# Mutational analysis of a minibinder against cysteine dioxygenase

The target is cysteine dioxygenase from Limnohabitans.

Target sequence: MVTSSSEALRDSIAAMSTIRSLTQRSGENVLEEVAAVLQRLARSPHWRATSWRAATPSEELLYELAVLAGAPSLYLVSDGQGVTSPPHEHGTWTVIAGVSGNEANDLYRRVSGSRVAPINRVVVGPGESMVLAVDAIHSTEVVGEGPTFHLHLYGRPLSELDGFASRVFAKHD

Starting binder sequence: MRRYRSNRKRRIIIRKWLEEEGGGRVLRVEIELIEDNKVTLEEEFTIELDDEFEEQAFDIYSDYEERR

The predicted pose of the binder on its target:
């Protein structure tokens, strides 16, 4: 018997095979093509919440779907109501795609070595995606009651990118 | 500039490896919650392999150390 968890994982493995092939090419728009693949994966019907435990209020869950040394790595993030992050950077490109719920991403520009000012706000809802460049600075917030499920693809594993000890910035004003 | 560590994130590791089962190969999956060095098994299942999926799985996980 096939379960939703097994089908979602099967879908993610197929998507990662495609993503690895895409990221080995040089050329413009590679990250847009990666985002399209991740967006299709996020729209899979097999991410039903009953198969994947959702975060409770203030909880942050990080599913390590495919953590590959030196290579693009995929996580499923569930954030509960009230979860936010401060303005921070990753040091690699990131693609985010929404499975359920709404994650607001505020984007910032640096105004000094340690301070940032807001530029834009992008809400990533179900079946939507966004790309963050290598030097992007963003903060996140759960919109509404949560919980959220979002796929996060990084150019390298989080363990190779200061892990969970990201560089943070103070807001200007 | 300062750095911060988010101690609120709870990691859920999805271990995957190839095994022989009956007359064929399967991808065995264990989903484990990690809290303060304590491991709790949340879910365990297998995924049956066909030729296409086996190639995709092997491509992705050939760089991981197998449990066995």

All structures and binding outcomes described here are model predictions, not measurements.

## The first strand and the helical contact

The first candidate mutates binder arginine 8 to asparagine and is predicted to be neutral, so the starting design remains the incumbent. Either side chain leaves this loop position only grazing target Glu60, which suggests there is little to lose in this pose.

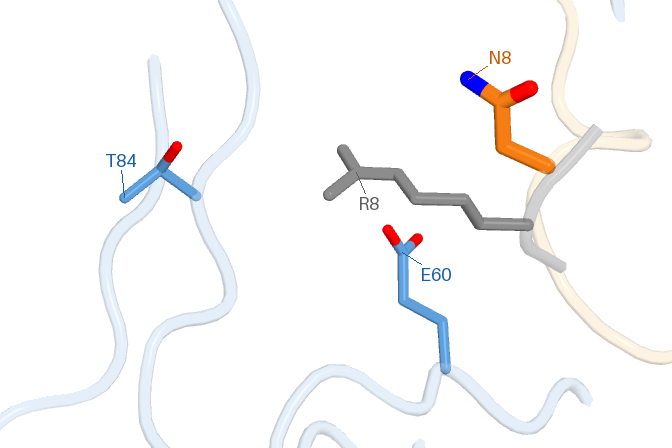
Arginine 8 to asparagine near target Glu60 and Thr84, with the old side chain in gray, the new one in orange and target residues in blue. Dashes in these pictures mark polar contacts in a single prediction; the text goes by what most predictions agree on, which may be fewer bonds.

Mutating arginine 10 to methionine and phenylalanine 53 to aspartate is computed to be strongly unfavorable. In the incumbent, Arg10 of the binder's first strand forms a salt bridge with target Glu59 and backbone hydrogen bonds with Glu60 and Leu62, while Phe53 of the binder's helix rests against target Arg10 and Ile13. The model cannot place the mutant reliably, so neither mutation can be singled out, although a carboxylate is a poor partner for isoleucine.

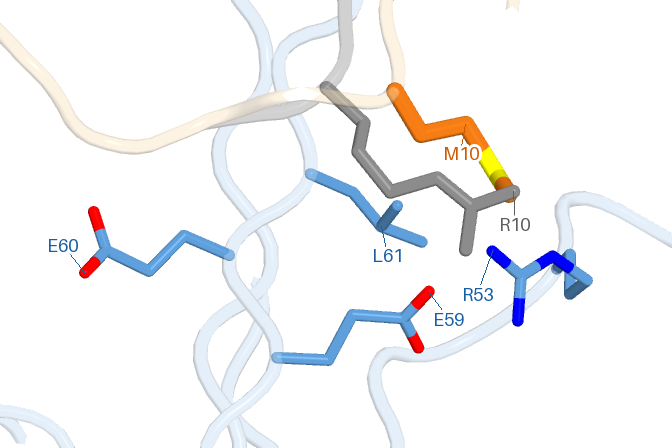
Arginine 10 to methionine, with target Arg53, Glu59, Glu60 and Leu61.

A candidate carrying arginine 2 to histidine and phenylalanine 45 to aspartate ranks worse. His2, in the N-terminal loop, keeps the backbone hydrogen bond to target Val168 but no longer lies against it. On the third strand, Phe45 covers Ser5, Ser6 and Leu9 of a target helix, whereas Asp45 only hydrogen bonds to Ser6. The polar contact probably cannot replace the lost nonpolar surface.

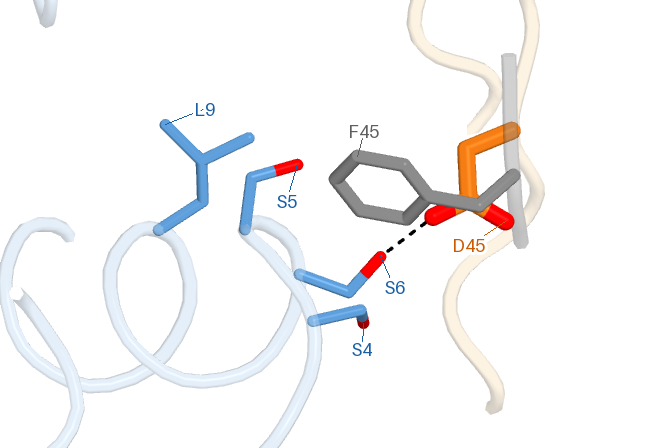
Phenylalanine 45 to aspartate, with target Ser4, Ser5, Ser6 and Leu9.

With lysine 9 to phenylalanine and isoleucine 12 to valine, the modelled interface improves, and both mutations enter the incumbent. Phe9 gives up a salt bridge to target Glu60 but lies against Glu60, Leu62 and Phe164, a partly hydrophobic surface suited to a ring. Val12 loses target Leu61 while retaining Tyr63 and the backbone bonds to Leu62 and Glu64. The pose also shifts, bringing binder Arg8 against target Thr56, Ser58 and Glu59, so the gain may have several sources.

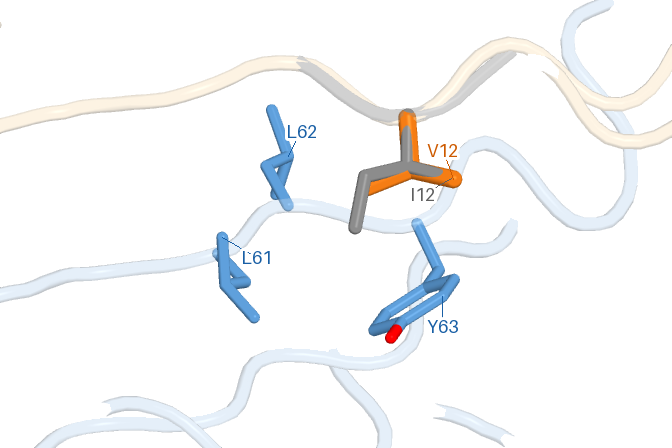
Isoleucine 12 to valine, with target Leu61, Leu62 and Tyr63.

## The target helix around Leu9 and Ile13

Phenylalanine 45 to tyrosine, combined with isoleucine 47 to methionine, is predicted to be deleterious. Both original third-strand residues touch target Leu9, and neither replacement does: Tyr45 retains only Ser6, and Met47 meets Ser6 and Arg10. As with Asp45, a plausible cost is the loss of hydrophobic cover for Leu9.

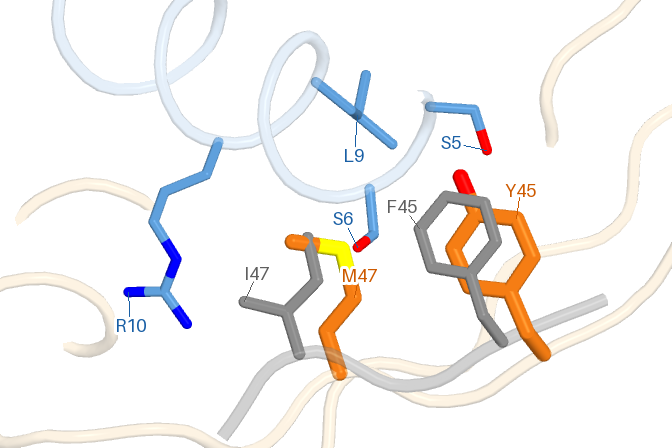
Phenylalanine 45 to tyrosine and isoleucine 47 to methionine, with target Ser5, Ser6, Leu9 and Arg10.

Changing binder isoleucine 13 to lysine and phenylalanine 53 to glutamine makes binding less likely, by the model. Ile13, on the first strand, sits against target Glu64, but Lys13 hardly reaches it despite the complementary charge. Gln53 makes only marginal contact with target Arg10 and Ile13, perhaps because an amide offers less flat, nonpolar surface than a ring. Either loss could explain the result.

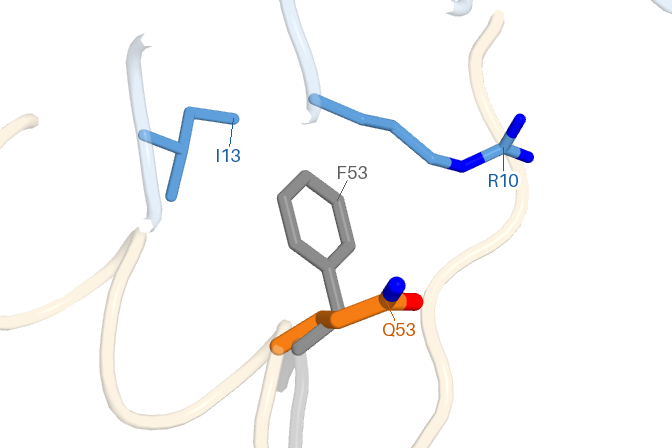
Phenylalanine 53 to glutamine, with target Arg10 and Ile13.

## The N-terminal loop and the strand pairing

The candidate with arginine 8 to tyrosine and arginine 11 to lysine ranks far worse. Arg8 hydrogen bonds to target Thr56 and pairs through its backbone with Ser58 and Glu60, whereas Tyr8 abandons these for the backbone of Thr84. Lys11 preserves the salt bridge to target Glu64 but loses Phe164. Disrupted pairing at the entrance to the strand is a likely cause, although the mutations are not separated.

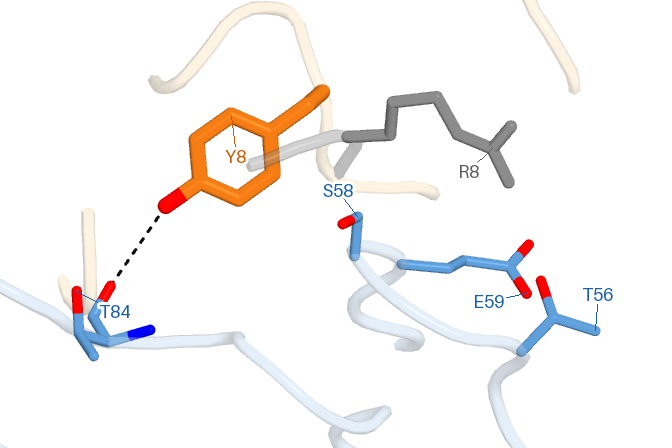
Arginine 8 to tyrosine, with target Thr56, Ser58, Glu59 and Thr84.

Arginine 8 to asparagine, now paired with arginine 10 to lysine, is computed to be favorable, and this candidate becomes the incumbent. Asn8 loses the hydrogen bonds to target Thr56 and Ser58 but, unlike Tyr8, keeps the backbone bond to Glu60. Lys10 maintains the strand pairing and restores the Glu59 salt bridge, which Arg10 lacks in the shifted pose. The binder's N-terminus also gains contacts with target Arg167 and Val168. Asn8 alone is neutral in the starting design, which hints at a role for Lys10, but the pose there is different.

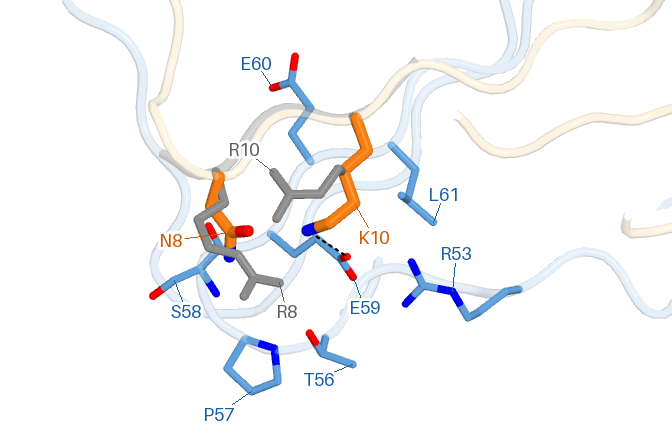
Arginine 10 to lysine and arginine 8 to asparagine, with target Arg53 and the segment from Thr56 to Leu61.

Mutation of binder serine 6 to asparagine and isoleucine 14 to leucine is predicted to be beneficial, and both are carried forward. Asn6, in the loop, only brushes target Ser58, Glu60 and Val83. Leu14, on the first strand, keeps target Leu9 and Leu65 but loses Trp52 and Glu64. These contacts do not explain the gain, though binder Val12 and Ile31 newly meet target Leu62 and Tyr63, respectively, suggesting some local repacking.

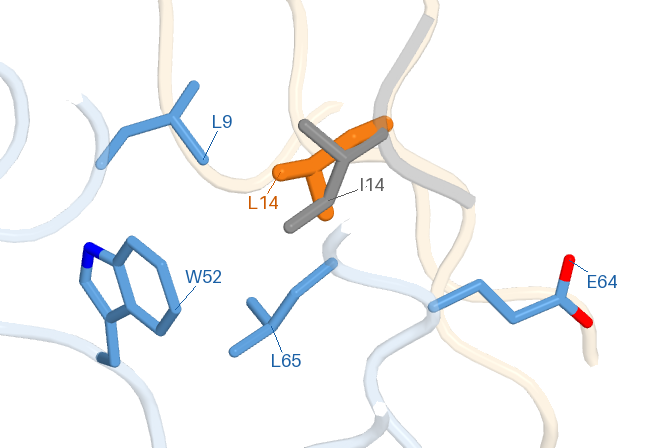
Isoleucine 14 to leucine, with target Leu9, Trp52, Glu64 and Leu65.

## The binder helix and the Glu59–Leu62 segment

Aspartate 59 to glutamine with serine 62 to proline ranks about level with the incumbent, which is retained. Gln59, in the binder's helix, adds a hydrogen bond to target Ser17, and Pro62, in the following loop, makes fuller contact with Leu68. Meanwhile binder Arg5 loses target Glu60, Phe164 and Ala165. The changes may offset one another or simply matter little.

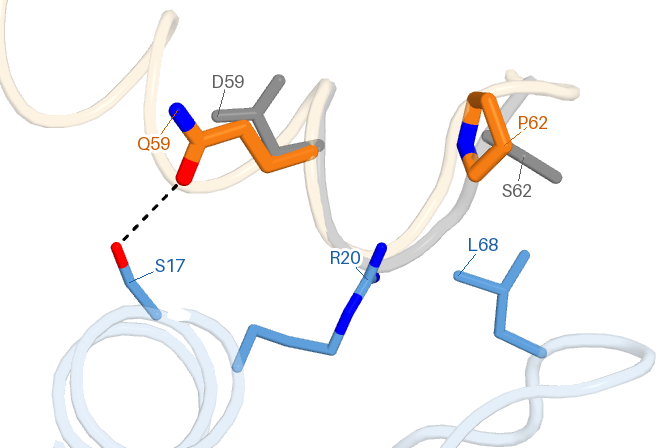
Aspartate 59 to glutamine and serine 62 to proline, with target Ser17, Arg20 and Leu68.

When lysine 10 to glutamine accompanies phenylalanine 53 to methionine, the modelled interface deteriorates sharply. Gln10 keeps the backbone pairing but cannot form the salt bridge to target Glu59, which now has the like-charged binder Glu35 nearby. Met53 still touches target Arg10 and Ile13, though a flexible chain may fit them less well than a ring. The share of each mutation is unresolved.

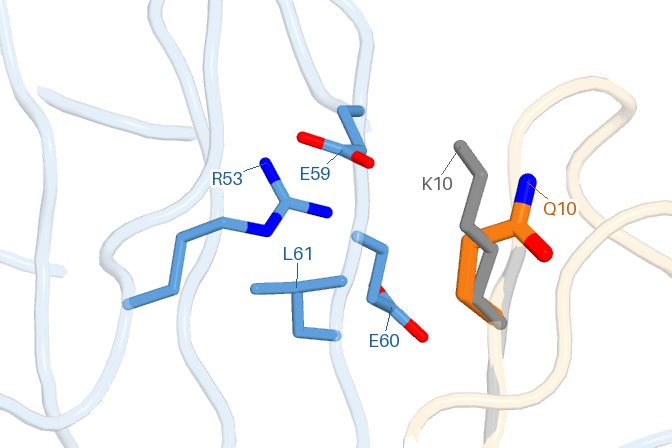
Lysine 10 to glutamine, with target Arg53, Glu59, Glu60 and Leu61.

Lysine 10 to arginine, together with phenylalanine 53 to tyrosine, is computed to be unfavorable. Both residues keep the partners of their predecessors, including the salt bridge to target Glu59, while binder Gln56 loses target Ala14. The contacts offer little explanation, and either the added hydroxyl or the bulkier cation could be responsible.

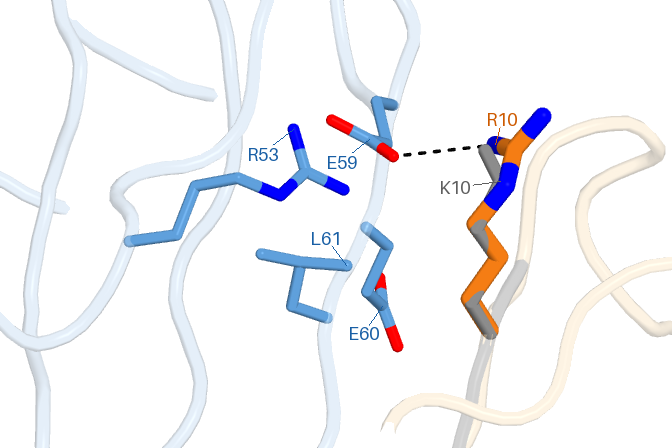
Lysine 10 to arginine, with target Arg53, Glu59, Glu60 and Leu61.

The pairing of arginine 5 to glutamine with lysine 10 to phenylalanine is predicted to be neutral and is not adopted. Gln5 has no persistent target contact, and binder Arg3 takes over the salt bridge to Glu60. Phe10 keeps the backbone pairing and lies along target Glu59 and Leu61, forgoing the salt bridge but also avoiding the like charge of Arg53. A cation at position 10 therefore seems dispensable here, which casts more suspicion on position 53 in the candidates that change both.

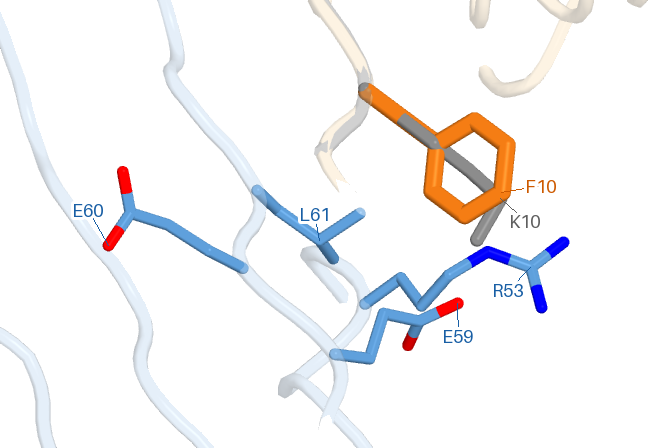
Lysine 10 to phenylalanine, with target Arg53, Glu59, Glu60 and Leu61.

The single mutation isoleucine 60 to valine makes binding more likely, by the model, and joins the incumbent. At this helical position, Val60 retains target Ile13 and Met16 and adds Ser17. The shorter branched side chain may let the two helices fit together more closely.

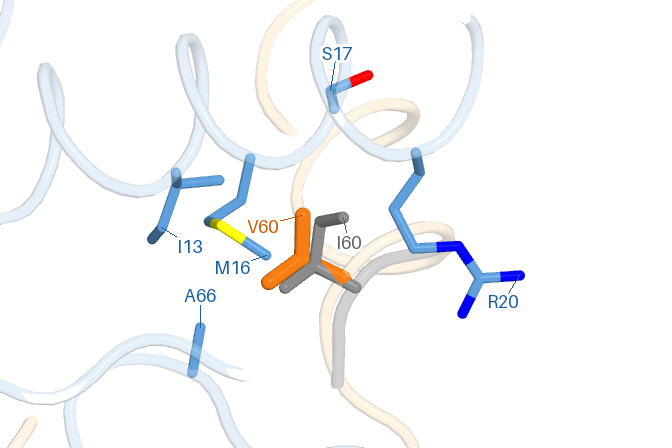
Isoleucine 60 to valine, with target Ile13, Met16, Ser17, Arg20 and Ala66.

Arginine 5 to histidine with phenylalanine 9 to tyrosine leaves the ranking essentially unchanged, and the incumbent stands. His5 loses the salt bridge to target Glu60 and the hydrogen bond to the Phe164 backbone. Tyr9 stays against Glu60 and Leu62 but no longer reaches Phe164. As with Gln5, the result suggests that the contacts of Arg5 are expendable.

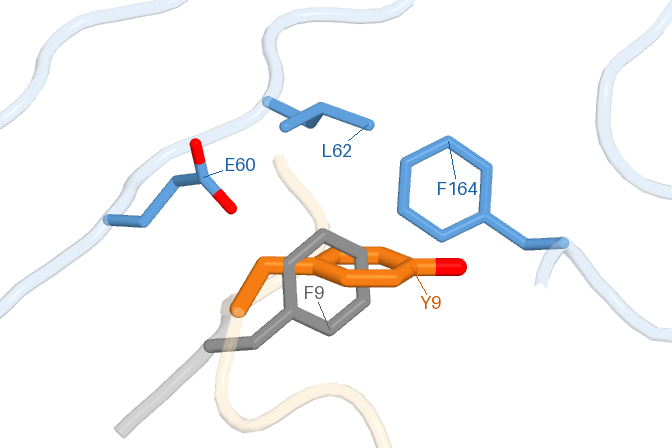
Phenylalanine 9 to tyrosine, with target Glu60, Leu62 and Phe164.

## The resulting design and what the target favors

The best design carries Asn6, Asn8, Phe9, Lys10, Val12, Leu14 and Val60. It ranks far better than the starting design, and its interface is predicted with confidence.

Final binder sequence: MRRYRNNNFKRVILRKWLEEEGGGRVLRVEIELIEDNKVTLEEEFTIELDDEFEEQAFDVYSDYEERR

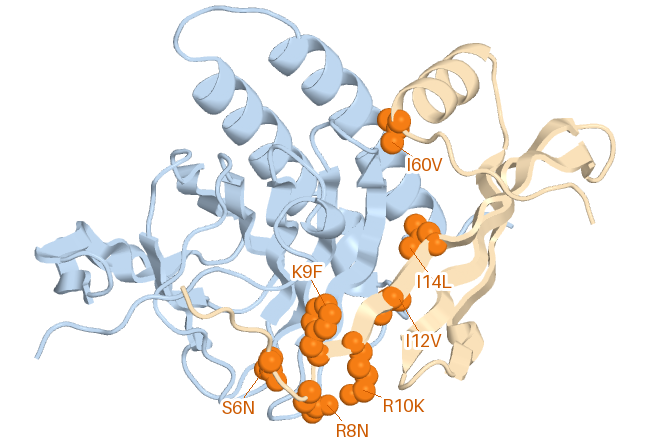
The final complex, with the target in pale blue, the binder in pale orange and side chains that differ from the start as orange spheres.

The predictions favor a binder strand whose backbone pairs with target Glu60, Leu62 and Glu64 through positions 8, 10 and 12. Along it, they favor asparagine at 8, an aromatic ring at 9 over target Leu62, arginine at 11 beside Glu64 and Phe164, and aliphatic residues at 12 and 14. Lysine at 10 complements target Glu59, although phenylalanine appears tolerated. The N-terminal loop adds backbone bonds to target Ser166 and Val168, while position 5 seems permissive.

Against the target helix, the model favors hydrophobic side chains: Phe45 and Ile47 over Leu9, Phe53 against Arg10 and Ile13, and the compact Val60 against Ile13, Met16 and Ser17. The changes to avoid are those that uncover target Leu9, draw position 8 away from the strand or replace either Phe45 or Phe53, even with tyrosine. Because only Val60 is a gain from a lone mutation, most of these preferences are inferred from pairs.